Interviewer: The target is a molybdopterin-dependent oxidoreductase from Dyella, or possibly one domain of it.
Target sequence: MPIARLRHTVYLFVLTASLFGASLHAQEAVAVSDKTISVVVDGKTTTLDHAAFAGMPHVTVTAAAHNDPPSHWQGVALQDVIGHTTLPTGEALRGRALARFVRVTASDGYQVIFSAAELDPAFGDLRVIVADSKDGQPLGKDGPYRLIVPNDKRPARWERNVRSIELVDASTRPAK
Starting binder sequence: SSSSEAEADDEEFRALMRKYTESFLRFVRKNGGASDQAVAYFLMLMRQVVEKYERRRREREQQ

Structure prediction before any mutation:
Amino acid sequence: MPIARLRHTVYLFVLTASLFGASLHAQEAVAVSDKTISVVVDGKTTTLDHAAFAGMPHVTVTAAAHNDPPSHWQGVALQDVIGHTTLPTGEALRGRALARFVRVTASDGYQVIFSAAELDPAFGDLRVIVADSKDGQPLGKDGPYRLIVPNDKRPARWERNVRSIELVDASTRPAK
Amino acid sequence: SSSSEAEADDEEFRALMRKYTESFLRFVRKNGGASDQAVAYFLMLMRQVVEKYERRRREREQQ
Repeated sequence: MPIARLRHTVYLFVLTASLFGASLHAQEAVAVSDKTISVVVDGKTTTLDHAAFAGMPHVTVTAAAHNDPPSHWQGVALQDVIGHTTLPTGEALRGRALARFVRVTASDGYQVIFSAAELDPAFGDLRVIVADSKDGQPLGKDGPYRLIVPNDKRPARWERNVRSIELVDASTRPAK
Repeated sequence: SSSSEAEADDEEFRALMRKYTESFLRFVRKNGGASDQAVAYFLMLMRQVVEKYERRRREREQQ
């Protein structure tokens, strides 16, 4: 078989594979946008898509809203979603770091916050999860993601339809 | 103290690395694999953990 024919066959295969790969990436980006969480830290936004969220450590929390019977909620701890590497913890949670909070925004613009100290085990030790299932079922209209805050006395921070999670530095003093 | 901080950082580093790795491997095992996006996100998390604790180690050594 002539070398020239072999080279054209290889180039055509590589070109076809490249076009197929590019088309697949574009399709995946469009399909993922409806079930994503934007994680915003230090002015940088990282997209946490549905597949990536599913691979994160899930825990079960038993909790009830209002007068409902308790349900088993499955989800990822808020600290794991925002990243333990970005939240000050333990001995690092002092001084200016105490002016940091997590802001969670829903698809309709509803917002709630949790201070860094509120979430820290050495301070408030508040449990917050980003749930993706209730009693083993998808969340329906409240989903795909909902905050569960079992120790709040009122469920006003059980935010439905979570779309972004942002670490905010409210400090107004320079770093020392 | 600096030595107490270094030990705490090492414990946190190992705990986070283990938690994320075990969860991801359990997910892969249950689903027979993972998408490219899930793998990329997992690797990004692991890189961020490494970078944070390397930075904290360097900062302690420069004090």
The structures are computed, and each change in binding is a structure prediction model's estimate, not a laboratory measurement. The starting binder is the first reference. Does F24E+Q37N favour binding or disfavour it?

Designer: Disfavours it, by a plain margin in the prediction, so the reference stays. In the reference, the binder's Phe24, on helix 1, only grazes the target's Gly55, while Gln37, at the start of helix 2, rests against the target's Asp49. With both mutations the model can't settle on a placement for the binder, so there are no new contacts to read. The old ones are too modest to explain the drop, and the pair doesn't show which mutation matters more.

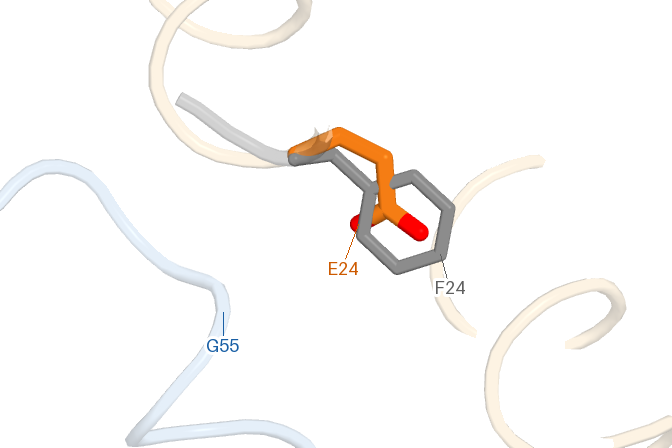
Close-up of F24E, with the variant laid onto the earlier design's pose: old side chain gray, new one orange, target residue Gly55 blue. Throughout, dashed lines are the polar contacts of just the one model drawn; a bond that most other predictions lack is treated as absent in the text.

Interviewer: I only have budget for variants that improve binding. Does A38N, made on the starting binder, qualify?

Designer: It doesn't; predicted binding goes down plainly, and the reference is unchanged. Ala38 is on helix 2, where its small side chain sits against the target's Ala51. Asn38 leaves the model without a trustworthy pose. A likely reason is that asparagine is both larger and more polar than alanine, which suits a close contact with another alanine poorly.

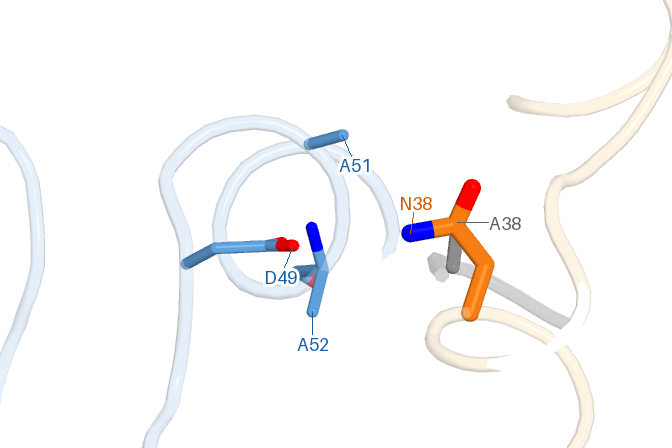
Close-up of A38N, with target residues Asp49, Ala51 and Ala52.

Interviewer: Which direction does the affinity for the target move with F27Y+Q37S, again on the starting binder?

Designer: Upward, and by a large predicted margin, so this double mutant becomes the reference. On helix 1, Phe27 lies over the target's Ala54 and Gly55; Tyr27 keeps both and adds Ala51. On helix 2, Gln37's packing on Asp49 gives way to a hydrogen bond from Ser37 to that same residue. The pose also shifts, and the binder's Tyr41 picks up Met56 and a hydrogen bond to the backbone of Val81. Serine's small polar side chain plausibly suits the acidic Asp49, but the two mutations can't be credited separately.

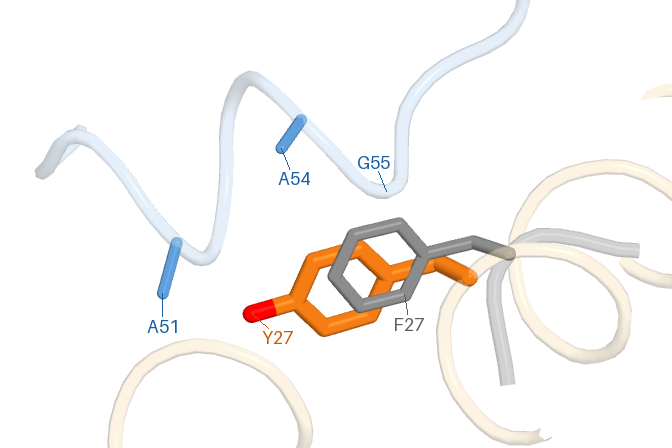
Close-up of F27Y, with target residues Ala51, Ala54 and Gly55.

Interviewer: Taking F27Y+Q37S forward, will the target be bound less tightly after F24Y?

Designer: No, about equally tightly, according to the prediction; the reference stays. Phe24's link to the target is a hydrogen bond between its own backbone and that of Gly55. In the shifted pose, Tyr24 instead packs on the target's Leu19 and Ala22. Tyrosine is still a large aromatic residue, which may be why the exchange costs nothing overall.

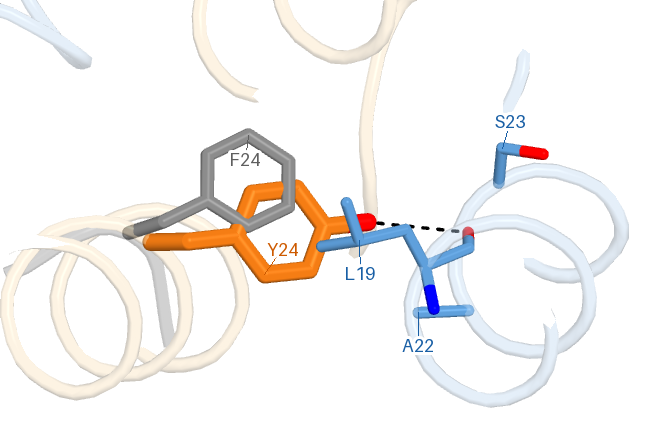
Close-up of F24Y, with the old binder laid onto the new pose and target residues Leu19, Ala22 and Ser23.

Interviewer: I'm worried R26N+L45Q might wreck binding. Should I be?

Designer: No, it's predicted to leave binding about where it was, and the reference doesn't change. Arg26, on helix 1, has no lasting contact with the target, and neither does Asn26. Leu45, on helix 2, makes only faint contact with the target's Met56 and Asp80, and Gln45 does the same. With so little at stake at either position, a flat result is unsurprising.

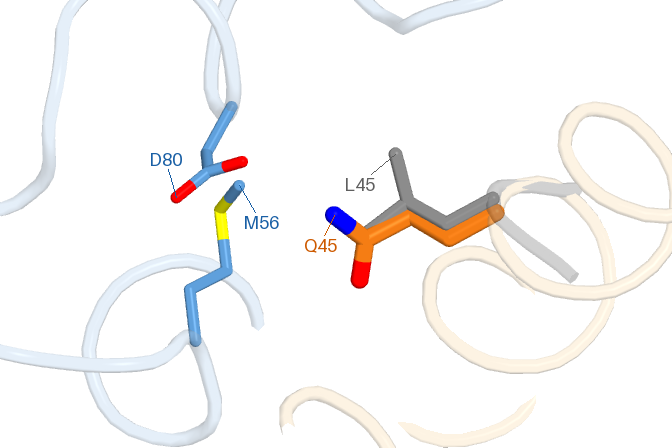
Close-up of L45Q, with target residues Met56 and Asp80.

Interviewer: Same reference, then. Does Y41M favour binding or disfavour it?

Designer: Disfavours it, with a large predicted loss, so the mutation is dropped. Tyr41, on helix 2, packs on the target's Thr46, Leu48, Ala52 and Met56, and its side chain hydrogen-bonds to the backbone of Val81. Met41 holds on to Leu48 and Ala52 only, in a shifted pose. Methionine is nonpolar too, but it has neither the aromatic ring nor the hydroxyl, and that probably accounts for much of the loss.

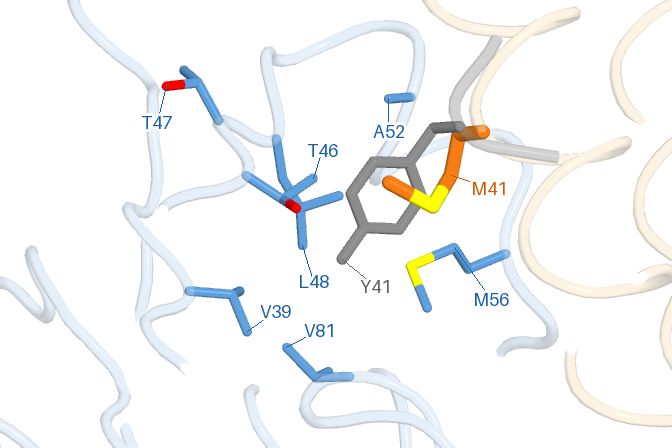
Close-up of Y41M, with target residues Val39, Thr46, Thr47, Leu48, Ala52, Met56 and Val81.

Interviewer: Back to my budget, which covers only improvements. Does A38L+M44L qualify?

Designer: It doesn't; predicted binding falls a long way, and the reference holds. Leu38 packs on the target's Ala52 where Ala38 packs on Ala51, and the pose shifts. Leu44 stays against Thr46, just as Met44 does. The extra bulk at position 38 may push the helix out of place, though this pair alone doesn't prove which mutation does the damage.

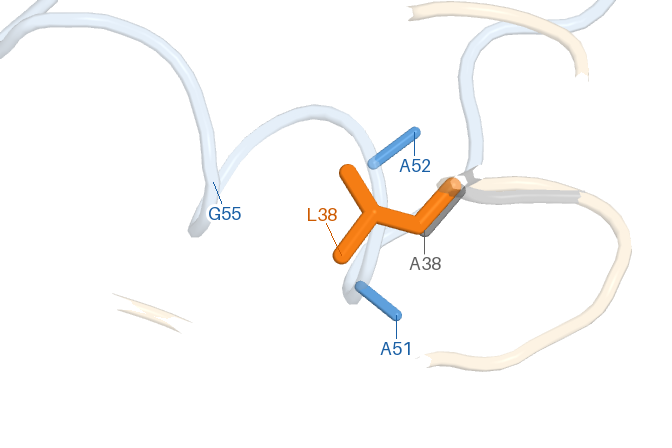
Close-up of A38L, with the old binder laid onto the new pose and target residues Ala51, Ala52 and Gly55.

Interviewer: Which direction does the affinity move with S23A+D36P?

Designer: Upward, by a plain predicted margin, and the reference now carries both mutations on top of F27Y+Q37S. On helix 1, Ser23 hydrogen-bonds to the backbone of the target's Gly55 and packs on Pro57; Ala23 gives those up and packs on Met56. Asp36, at the start of helix 2, has no steady contact, and Pro36 only brushes the target's Leu24 and Glu28. Elsewhere, the binder's Phe42 gains Met56 and its Gln48 gains Thr86. Nonpolar alanine may suit Met56 better than serine does, but the credit remains shared.

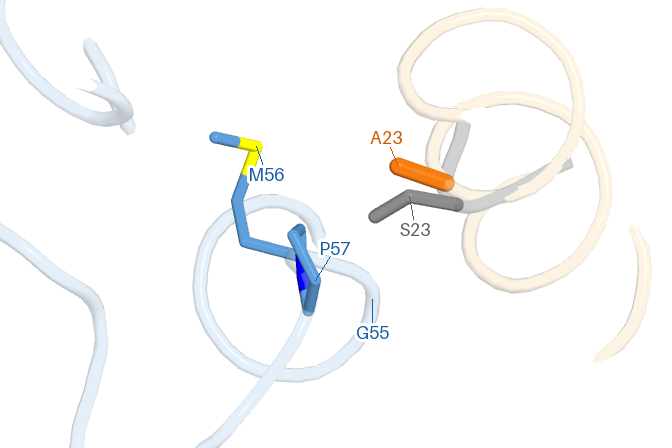
Close-up of S23A, with the old binder laid onto the new pose and target residues Gly55, Met56 and Pro57.

Interviewer: On that updated reference, will the target be bound less tightly after Y41A?

Designer: Yes, much less tightly, by the prediction, so the reference keeps its tyrosine. Tyr41 here packs on the target's Val39, Thr46, Leu48 and Met56 and hydrogen-bonds to the backbone of Val81. Ala41 touches only Ala52, and the binder settles in a different pose. Alanine is presumably too small to fill the space the tyrosine ring occupies.

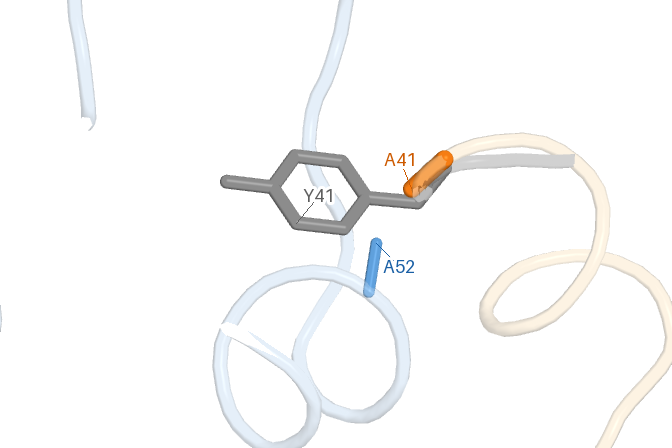
Close-up of Y41A, with the old binder laid onto the new pose and target residue Ala52.

Interviewer: I'm worried Y27E might wreck binding. Should I be?

Designer: No, it's predicted to enhance it plainly, and Glu27 joins the reference. Tyr27 packs on the target's Ala51 and Ala52; Glu27 packs on Ala54 and Gly55 in a shifted pose. The binder's Tyr20 gains Pro57, Asp80 and His84. In exchange, Arg26 loses its packing on Gly55 and a hydrogen bond to that residue's backbone, and Tyr41 loses Val39. Glu27 has no charged partner among its contacts, so the benefit may come indirectly, through Tyr20's better placement.

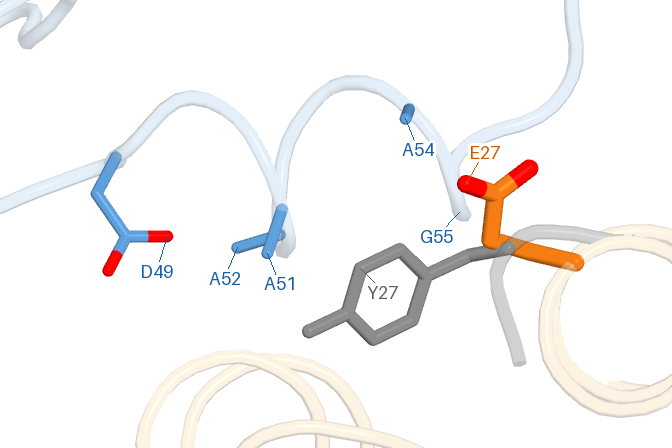
Close-up of Y27E, with target residues Asp49, Ala51, Ala52, Ala54 and Gly55.

Interviewer: With Glu27 in place, does Y20N+Y41K favour binding or disfavour it?

Designer: Disfavours it, with a large predicted loss; the reference stays. Tyr20, on helix 1, packs on the target's Pro57, Asp80 and His84 and hydrogen-bonds to the last two. Tyr41 packs on Thr46, Leu48, Ala52 and Met56. Once both are replaced, the model finds no reliable pose. Two aromatic rings disappear at once, which is a plausible cause, but this trial can't say how much each one matters.

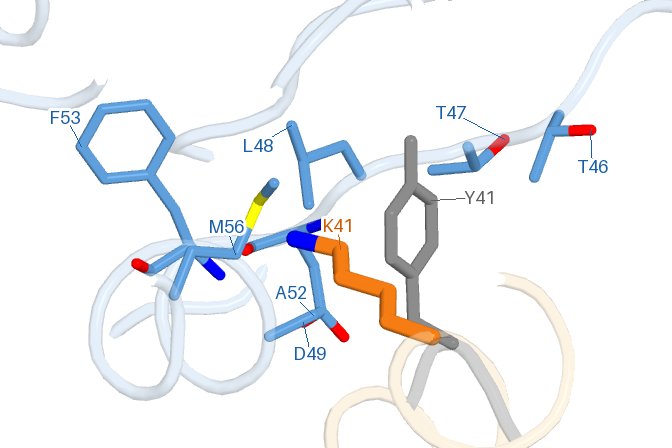
Close-up of Y41K, with the variant laid onto the earlier design's pose and target residues Thr46, Thr47, Leu48, Asp49, Ala52, Phe53 and Met56.

Interviewer: Only improvements fit the budget. Does F24P qualify?

Designer: It doesn't; predicted binding drops sharply, and Phe24 stays in the reference. That residue's backbone hydrogen-bonds with the backbone of the target's Gly55, and with Pro24 no dependable pose emerges. Proline tends to disrupt a helix when placed within one, so the likely problem is the shape of helix 1 itself.

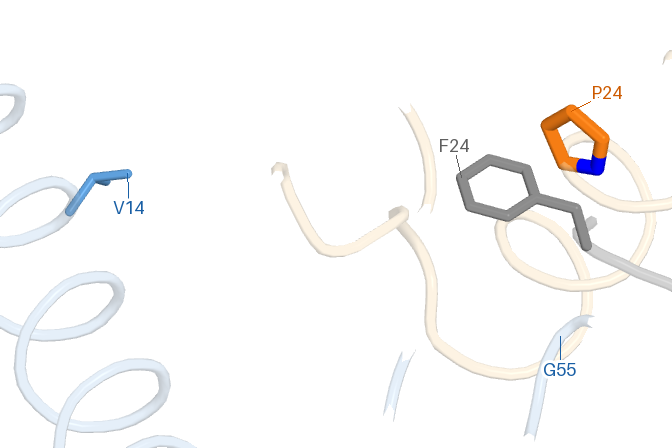
Close-up of F24P, with target residues Val14 and Gly55.

Interviewer: Which direction does the affinity move with A23G?

Designer: Downward, and far, in the prediction, so the reference keeps Ala23. That alanine packs on the target's Met56 and Pro57, whereas Gly23 has just a slight touch on Gly55. The binder's Gln48 gains Thr85, which evidently doesn't compensate. Glycine has no side chain to offer Met56 and Pro57, and that probably explains at least part of the loss.

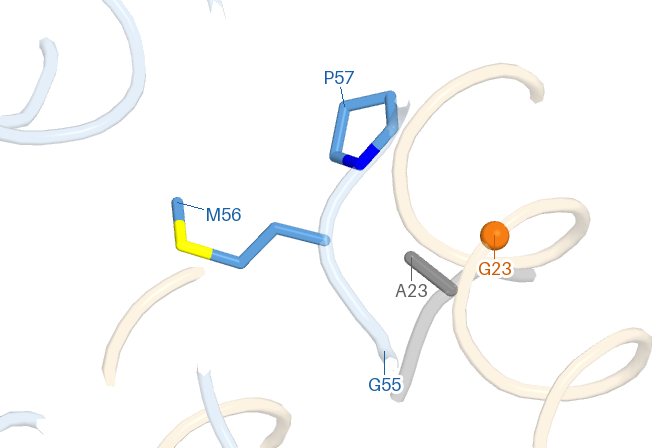
Close-up of A23G, with target residues Gly55, Met56 and Pro57.

Interviewer: Will the target be bound less tightly after K19Y+A34Y?

Designer: Yes, far less tightly, the model predicts, and the reference is kept. Lys19, on helix 1, packs on the target's Pro57 and forms a salt bridge with Asp80. Ala34, in the loop between the helices, lies only lightly against Gly21, Ala22 and His25. The double mutant has no confident placement. Tyrosine can't replace lysine's positive charge beside Asp80, a probable factor, though Tyr34 may contribute too.

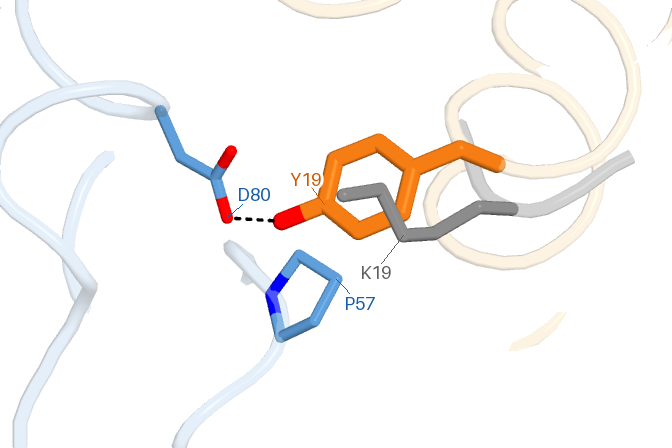
Close-up of K19Y, with target residues Pro57 and Asp80.

Interviewer: I'm worried A38D+R47Y might wreck binding. Should I be?

Designer: Yes, binding is predicted to worsen greatly, so neither mutation is kept. Ala38 packs on the target's Ala51, and Arg47, also on helix 2, just reaches the target's Tyr11. No credible pose survives the change. Aspartate puts a negative charge where a small nonpolar side chain had been, which is a reasonable suspect, but Tyr47 can't be ruled out.

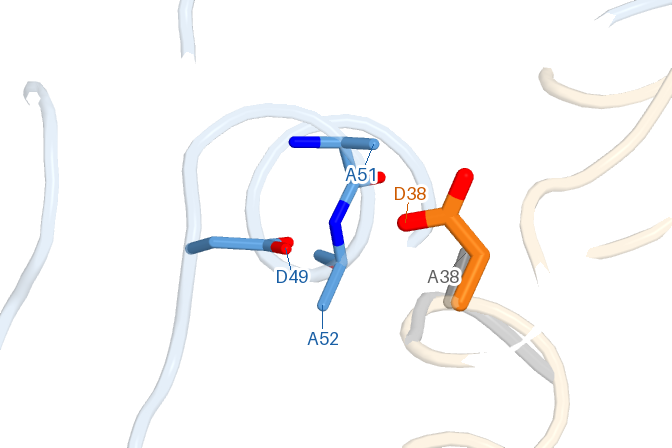
Close-up of A38D, with the variant laid onto the earlier design's pose and target residues Asp49, Ala51 and Ala52.

Interviewer: Does L16F+V39A favour binding or disfavour it?

Designer: Neither, it seems; the prediction is about level, and the reference stands. Leu16, on helix 1, packs on the target's His84, and so does Phe16. Val39, on helix 2, has a marginal contact with Ser18 that Ala39 loses. The binder's Glu5 also ends up near the target's Glu91, a pairing of like charges. Both side chains at position 16 are large and nonpolar, which fits the flat result.

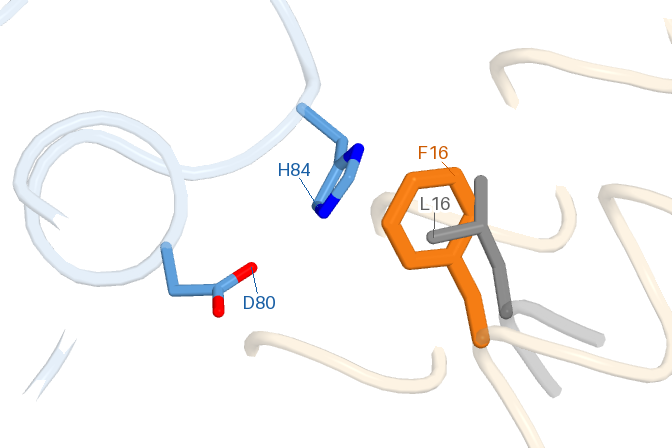
Close-up of L16F, with target residues Asp80 and His84.

Interviewer: Which design stands at the end, and how does it compare with the start?

Designer: The last reference is the best overall, with S23A+F27E+D36P+Q37S relative to the starting binder. Its predicted binding is far better than the start's, and its modelled interface is confident.
Final binder sequence: SSSSEAEADDEEFRALMRKYTEAFLREVRKNGGASPSAVAYFLMLMRQVVEKYERRRREREQQ

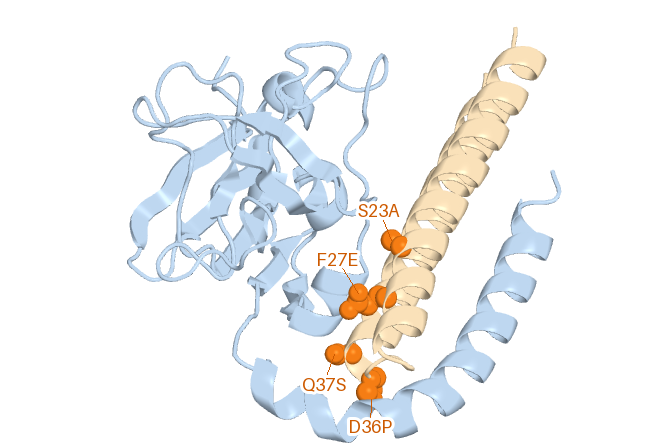
The whole final complex, with the target pale blue, the binder pale orange and the side chains that differ from the start shown as orange spheres.

Interviewer: So what does this target want from a binder?

Designer: The predictions favor a tyrosine at position 41, against Thr46, Leu48, Ala52 and Met56: methionine and alanine each cost a lot there on their own. Position 38 needs to stay small, because it faces Ala51. Asparagine alone hurts, and leucine and aspartate both appear in losing pairs. Position 23 favors alanine over glycine beside Met56 and Pro57, while its advantage over serine is tied to D36P.

At position 24, phenylalanine and tyrosine do equally well, but proline should be avoided. Position 27 is more tolerant, and glutamate beats tyrosine there. Serine at 37 hydrogen-bonds to Asp49, though its benefit was only seen alongside F27Y. Lys19, with its salt bridge to Asp80, and Tyr20, which reaches Asp80 and His84, look worth keeping, but each was tested only with a second mutation. A large nonpolar side chain at 16 suits His84.

The general advice is to keep the aromatic and charged anchors, keep the contact with Ala51 small, and avoid bulk or polarity there.